Q: How does a binder cover a helical surface where leucines, valines and tryptophans lie beside charges of both signs? The target is a DUF4760 domain-containing protein from Gammaproteobacteria, and the design is an 81-residue minibinder.

Target: MDLISVLGSVASLWGAWFAWMQAKESKLAASVAERIKNQLTHHRDIENISKLEPLSKVAISKMRKYSVSRGEDSAGFSPHFDADHVQEYINEVYAFADYFPDSKAHDLYSRVNSLIQTFVNSQSDVDRKKLGNDIHNELVVFSLVFNQIKKKYQSHTDEL

Starting binder: SIEEEAKRIIRQIEEKQEELRKELEIGAKALGEKLEPTMDGPIEILEKLLRQEENKPIANKMVGIINDINDLQDELAEVLS

Predicted structure:
């Protein structure tokens, strides 16, 4: 175990949640072997998911200025250019939908694609900010799914 | 020192993670649900809150905390680089 891996594990959004979850579940020795097997079979998935990470970060960053928590005045914004980054990202999520559980990739694509169309056609700054905040929220919440999948694979492959 | 700066950032992340857990409990209560100790539980709560106009203020606050955590994680990575 190296120090960087320990610090990264403690610093992750899911570190405290995972620790809390493990404190509630005391029966997990057999399930550890099953988790290791699942991680080995997903090595190619890690590589494909890692290609999406830069796109996710760019899309979230471009929409952050419309968010409630980090929003800015709308003067000088380029909504179409911001939305193009989001469109690029959700197109790739859709193309790799099989790597995500259930229908999460299809649901993200459907909701965000609909929001983008209304967002770029908004006639007022108030509506544009509300829709941009909705898009930003969808992207941030989906990034938790993305990070959960990435963390699952990385915890196995960081055994060096 | 680098180590002391990293420890400070880690403490800030831990404080934000506890804030997020408290907001998840509030959000689950607003939905009339219990927060399940599963890997999917927090995501399901947040997704449901996003779909309800009346609960958007809670969802917005939780997204803001997540943004704060991500910013702190980026700061930590920069300190350790």
């Amino acid at each position: 175990m190296d120090l960087i891996s320990v610090l990264g594990s403690v610093a992750s959004l899911w570190g405290a949640w995972f620790a809390w979850m493990q404190a509630k579940e005391s029966k997990l020795a057999a399930s550890v072997a099953e988790r290791i097997k699942n991680q080995l079979t997903h090595h190619r998935d890690i590589e494909n998911i890692s290609k999406l990470e830069p796109l996710s970060k760019v899309a979230i960053s471009k929409m952050r200025k419309y968010s409630v928590s980090r929003g800015e005045d709308s003067a000088g914004f380029s909504p179409h250019f911001d939305a193009d980054h989001v469109q690029e990202y959700i197109n790739e999520v859709y193309a790799f939908a099989d790597y995500f559980p259930d229908s999460k990739a299809h649901d993200l694509y459907s909701r965000v694609n609909s929001l983008i169309q209304t967002f770029v056609n908004s006639q007022s700054d108030v509506d544009r900010k509300k829709l941009g905040n909705d898009i930003h929220n969808e992207l941030v919440v989906f990034s938790l799914v993305f990070n959960q999948i990435k963390k699952k694979y990385q915890s196995h492959t960081d055994e060096l | 020192s680098i180590e002391e700066e990293a420890k400070r950032i880690i403490r800030q992340i831990e404080e934000k993670q506890e804030e997020l857990r408290k907001e998840l409990e509030i959000g689950a209560k607003a939905l009339g649900e219990k927060l399940e100790p599963t890997m999917d539980g927090p995501i399901e709560i947040l997704e449901k809150l996003l779909r309800q106009e009346e609960n958007k203020p809670i969802a917005n606050k939780m997204v803001g905390i997540i943004n704060d955590i991500n910013d702190l994680q980026d700061e930590l990575a920069e300190v350790l680089s």

A: It has to bury the greasy side chains while leaving the charged ones with partners or water. The structures and outcomes discussed here are computed, not measured, and real binding may differ.

Q: What does Glu14Arg do in the binder's first helix?

A: It is predicted to be tolerated, with no real change, so the starting design remains the current lead. Neither side chain keeps a target contact. New contacts elsewhere, including a hydrogen bond from binder Gln17 to the backbone of target Ala11, bring no net gain.

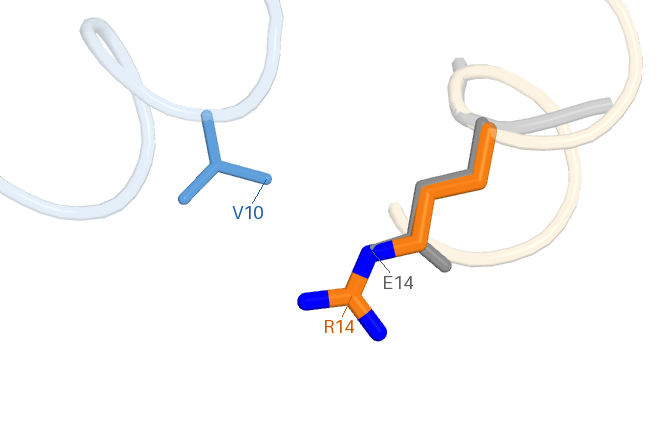
Glu14Arg near target Val10, with the old side chain gray, the new one orange and target residues blue. Each close-up shows one of several predicted models, with close polar atoms joined by dashes; the description keeps to bonds found in a majority of the models.

Q: And Ile66Phe, in the third helix?

A: This variant is disfavored by the calculation. The ring lies against target Val140 and Leu144, as isoleucine does, but the binder shifts and its Glu53 loses a salt bridge to target Lys130. The extra bulk may be hard to accommodate.

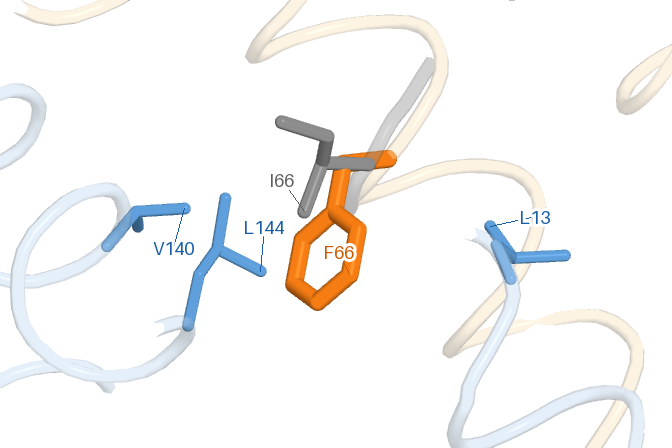
Ile66Phe with target Leu13, Val140 and Leu144.

Q: What about Leu35Gln, in the loop after the first helix?

A: It is predicted to be advantageous and becomes the current lead. Leucine only grazes target Trp20, and glutamine has no lasting partner, but the binder repositions. Its Ile13 meets target Leu13, its Gln17 hydrogen-bonds to that residue's backbone, and its Glu44 pairs with target Lys104, while its Met39 and Asp40 let go of target Gln148. The benefit therefore seems indirect.

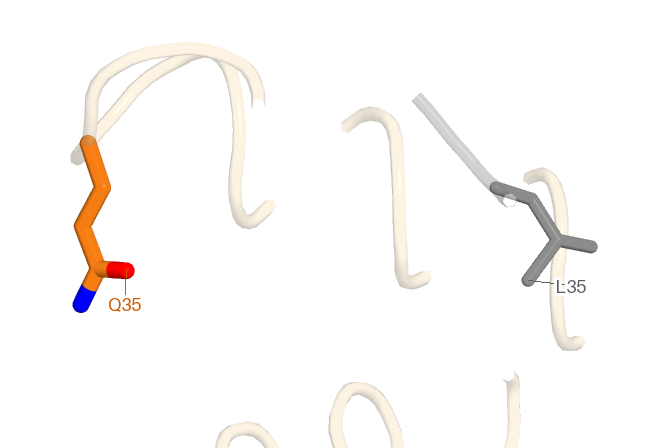
Leu35Gln, with the old binder overlaid on the new pose and no target residue near enough to draw.

Q: With Gln35 kept, how does Pro42Leu fare in the second helix?

A: It is less likely to bind, by the model. Proline rests on target Trp17 and Met21, whereas leucine meets target Leu144 in a shifted pose. Binder Glu44 loses target Lys104, and binder Asn67 loses its hydrogen bond to target Ser69. The compact proline may seat this helix better.

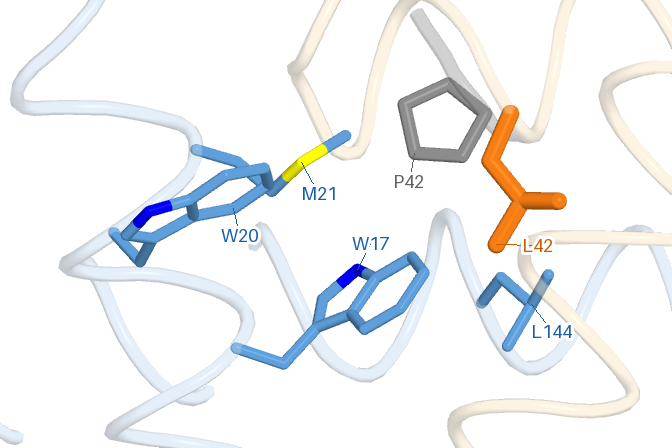
Pro42Leu with target Trp17, Trp20, Met21 and Leu144.

Q: What happens with Val63Ile, in the third helix?

A: The calculation disfavors it. Isoleucine keeps valine's contacts with target Asn137 and Val140 and adds Val141, but the bridge from binder Glu44 to target Lys104 disappears. Even one more carbon may disturb a snug fit.

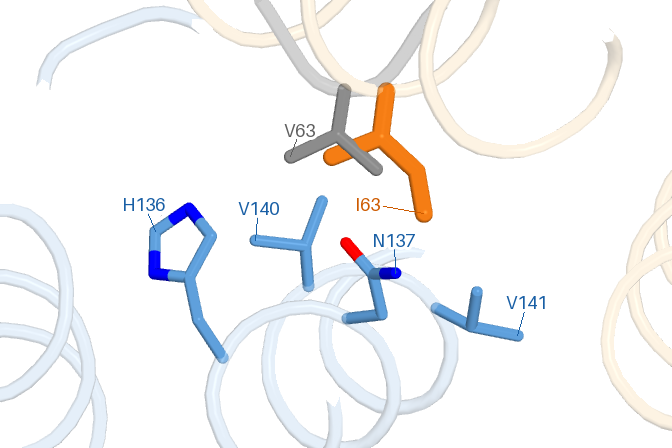
Val63Ile with target His136, Asn137, Val140 and Val141.

Q: And Val63Tyr?

A: It is predicted to be severely damaging. The model cannot place this binder reliably, so there are no new contacts to interpret. Plausibly, the ring cannot fit where valine meets target Asn137 and Val140.

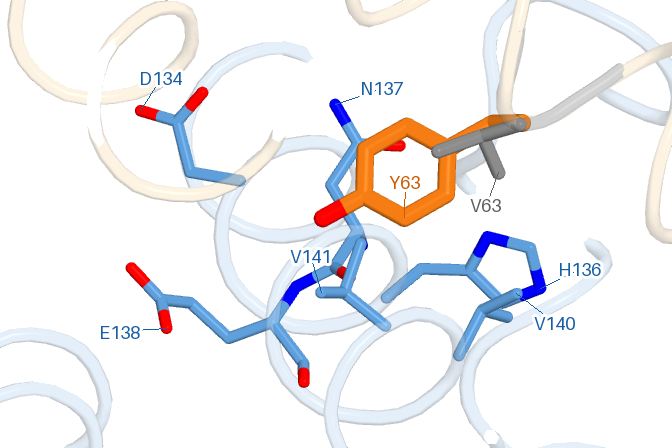
Val63Tyr overlaid on the earlier pose, with target residues including Asn137, Val140 and Val141.

Q: What does Arg51Lys do in the second helix?

A: It is strongly disfavored by the calculation. Arginine lies against target Arg111 despite their like charges and forms a salt bridge with target Glu138. Lysine retains only the repulsive neighbor, and the binder shifts, losing contacts with target Leu13 and its Glu44 bridge. Arginine's longer reach and flat, charged tip probably suit this spot.

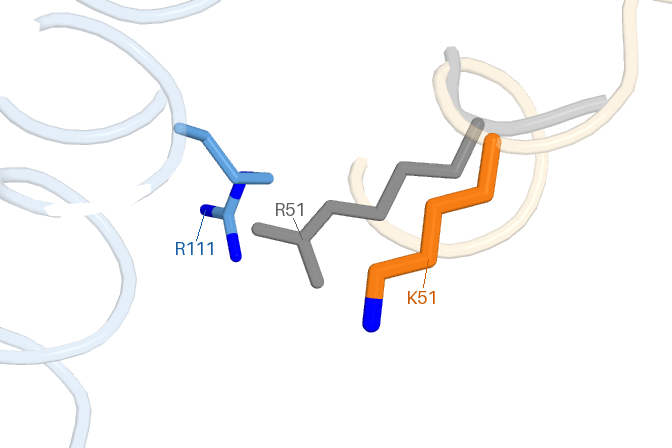
Arg51Lys beside target Arg111, with the old binder overlaid on the new pose.

Q: How about Asp71Trp, in the third helix?

A: That variant is less likely to bind, by the model. Aspartate forms salt bridges with target Arg64 and Arg70, while tryptophan merely leans on Arg70. Packing apparently cannot replace a negative charge at this basic patch.

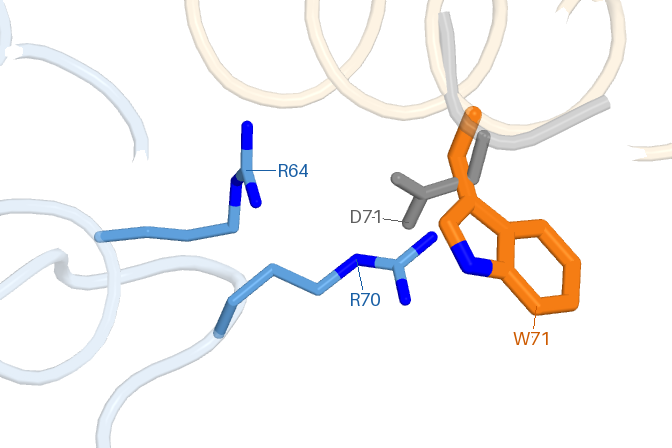
Asp71Trp with target Arg64 and Arg70.

Q: And Asn67Glu, one helical turn away?

A: It is favored by the calculation, making Leu35Gln + Asn67Glu the current lead. Asparagine hydrogen-bonds to target Ser69. Glutamate instead forms a salt bridge with target Arg64, hydrogen-bonds to target His136, and rests against that histidine and target Val140. Binder Asp71 gives up Arg64 but keeps Arg70. The added length and charge seem to give each target arginine its own acidic partner.

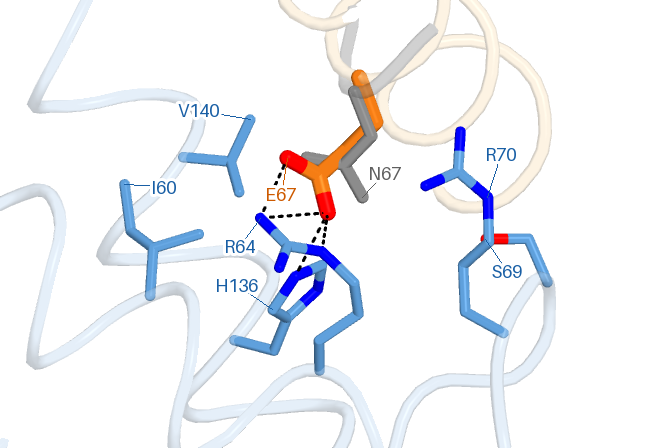
Asn67Glu with target residues including Arg64, Ser69, His136 and Val140.

Q: What does Arg51Lys do on this background?

A: It is predicted to be damaging, though less severely than before. Lysine again loses the bridge to target Glu138 and the packing against target Arg111, while staying near that positive charge.

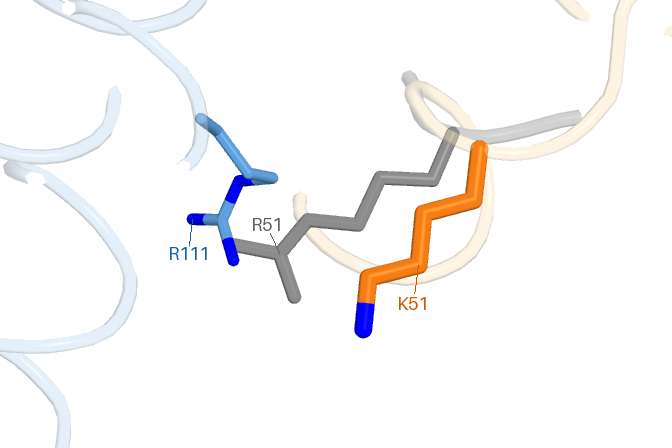
Arg51Lys near target Arg111, with the old binder superimposed on the new pose.

Q: What about Arg21Tyr, in the first helix?

A: By the model, it is about as likely to bind, and the current lead stays. Arginine touches target Trp20 but sits near positive target Lys24, while tyrosine holds neither. Lost packing and relieved repulsion may cancel.

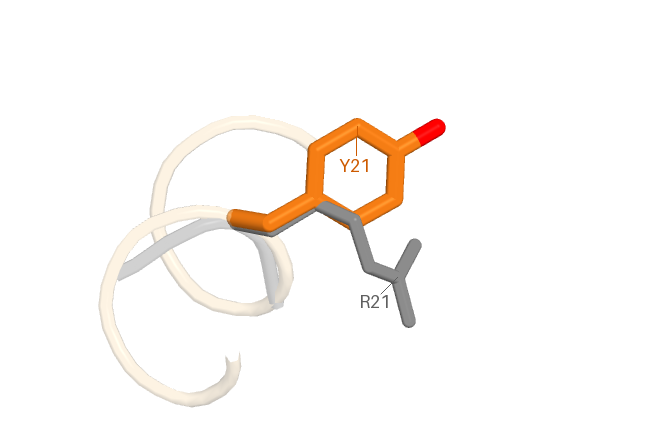
Arg21Tyr, with the old binder overlaid on the new pose and no target residue within drawing range.

Q: And Val63Ile, now that binder Glu67 is present?

A: Again the calculation disfavors it. Isoleucine still meets target Asn137 and Val140, but binder Glu44, Leu50 and Ile66 lose target Lys104, Glu138 and Val140, respectively. This too suggests limited room.

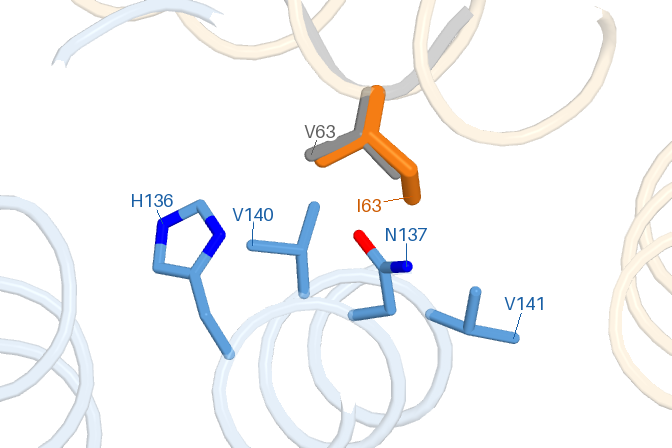
Val63Ile among target His136, Asn137, Val140 and Val141.

Q: How does Leu20Phe fare in the first helix?

A: It is predicted to be tolerated, without a gain, and is not kept. Leucine lies against target Trp14 and Trp17, whereas phenylalanine meets target Leu13, and binder Gln73 loses its hydrogen bond to Trp14. One hydrophobic contact appears to substitute for another.

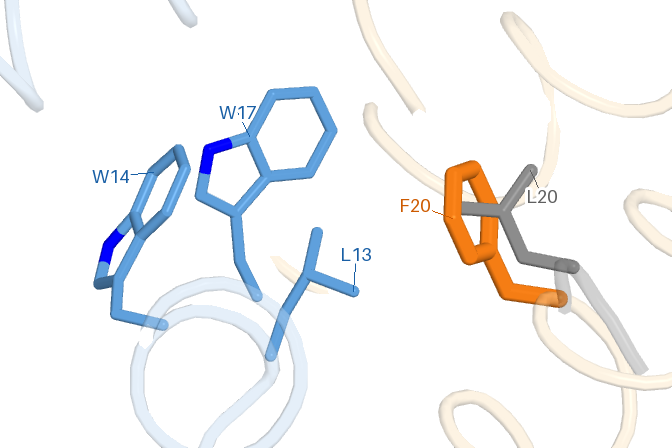
Leu20Phe with target Leu13, Trp14 and Trp17.

Q: What about Met39Ile, in the loop?

A: The calculation is indifferent, so methionine stays. Its contact with target Leu28 vanishes with isoleucine, and the shifted binder loses some packing on target Leu13, Trp17 and Met21. The contacts do not explain why this costs so little.

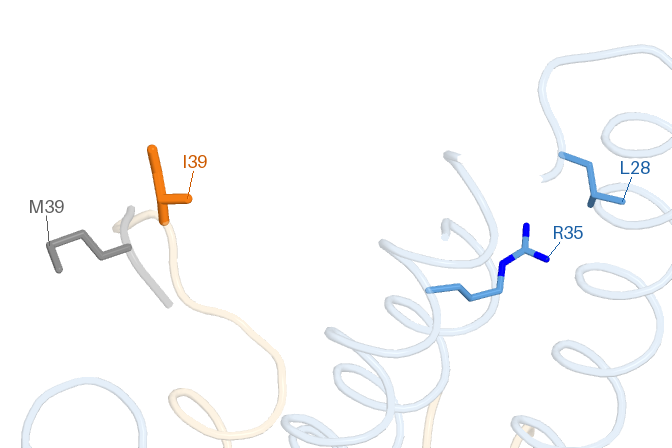
Met39Ile with target Leu28 and Arg35.

Q: And Asn70Trp, in the third helix?

A: It is predicted to be tolerated, leaving the current lead unchanged. Asparagine only brushes target Trp14, while tryptophan reaches target Ile60 and Val140. That gain may be offset as binder Ile66 loses Val140 and binder Glu44 loses target Lys104.

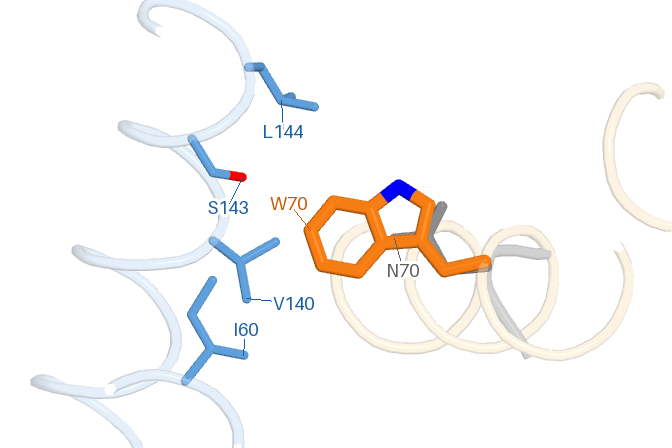
Asn70Trp with target Ile60, Val140, Ser143 and Leu144, the old binder overlaid on the new pose.

Q: What does Glu53Trp do at the start of that helix?

A: It makes binding less likely, by the model. Glutamate has only a glancing contact with target Lys130, and tryptophan finds no stable partner. Losing a charge near that lysine might matter, but the contacts say little.

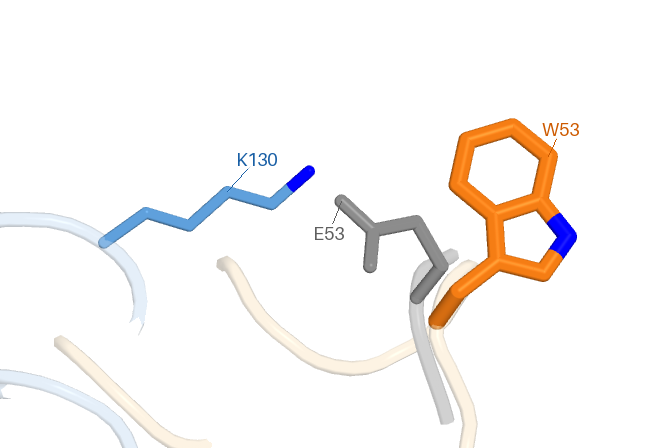
Glu53Trp near target Lys130.

Q: And Ile45Leu, in the second helix?

A: This mutation is disfavored by the calculation. Neither residue keeps a target contact, so the interface offers no explanation.

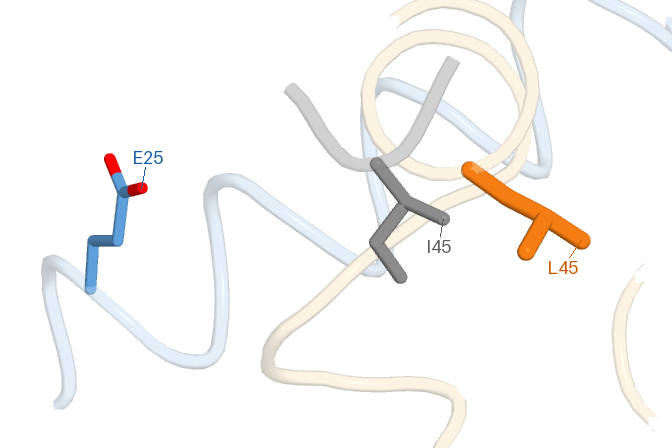
Ile45Leu near target Glu25.

Q: Which design comes out best overall?

A: Leu35Gln + Asn67Glu, which the calculation strongly favors over the start, with a confidently predicted interface.

Final binder: SIEEEAKRIIRQIEEKQEELRKELEIGAKALGEKQEPTMDGPIEILEKLLRQEENKPIANKMVGIIEDINDLQDELAEVLS

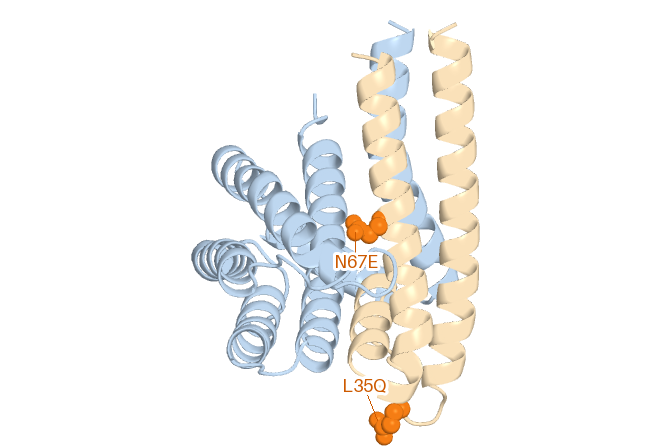
The final complex, with the target pale blue, the binder pale orange and the side chains from Leu35Gln + Asn67Glu as orange spheres.

Q: What does this target want from a binder?

A: The predictions favor a close-fitting aliphatic center, with binder Ile43, Leu46, Leu50, Val63 and Ile66 covering target Val140, Val141, Leu144 and Val145. Binder Ile13, Leu20 and Pro42 meet the target's tryptophan-rich helix, and glutamine is preferred to leucine at binder loop position 35.

Around that center, they favor matched charges: binder Glu67 and Asp71 for target Arg64 and Arg70, binder Glu44 and Glu47 for target Lys104, and binder Arg51 for target Glu138. In the binder, they disfavor extra bulk at 63 and 66, leucine at 42 or 45, lysine at 51, and tryptophan in place of the acids at 53 and 71.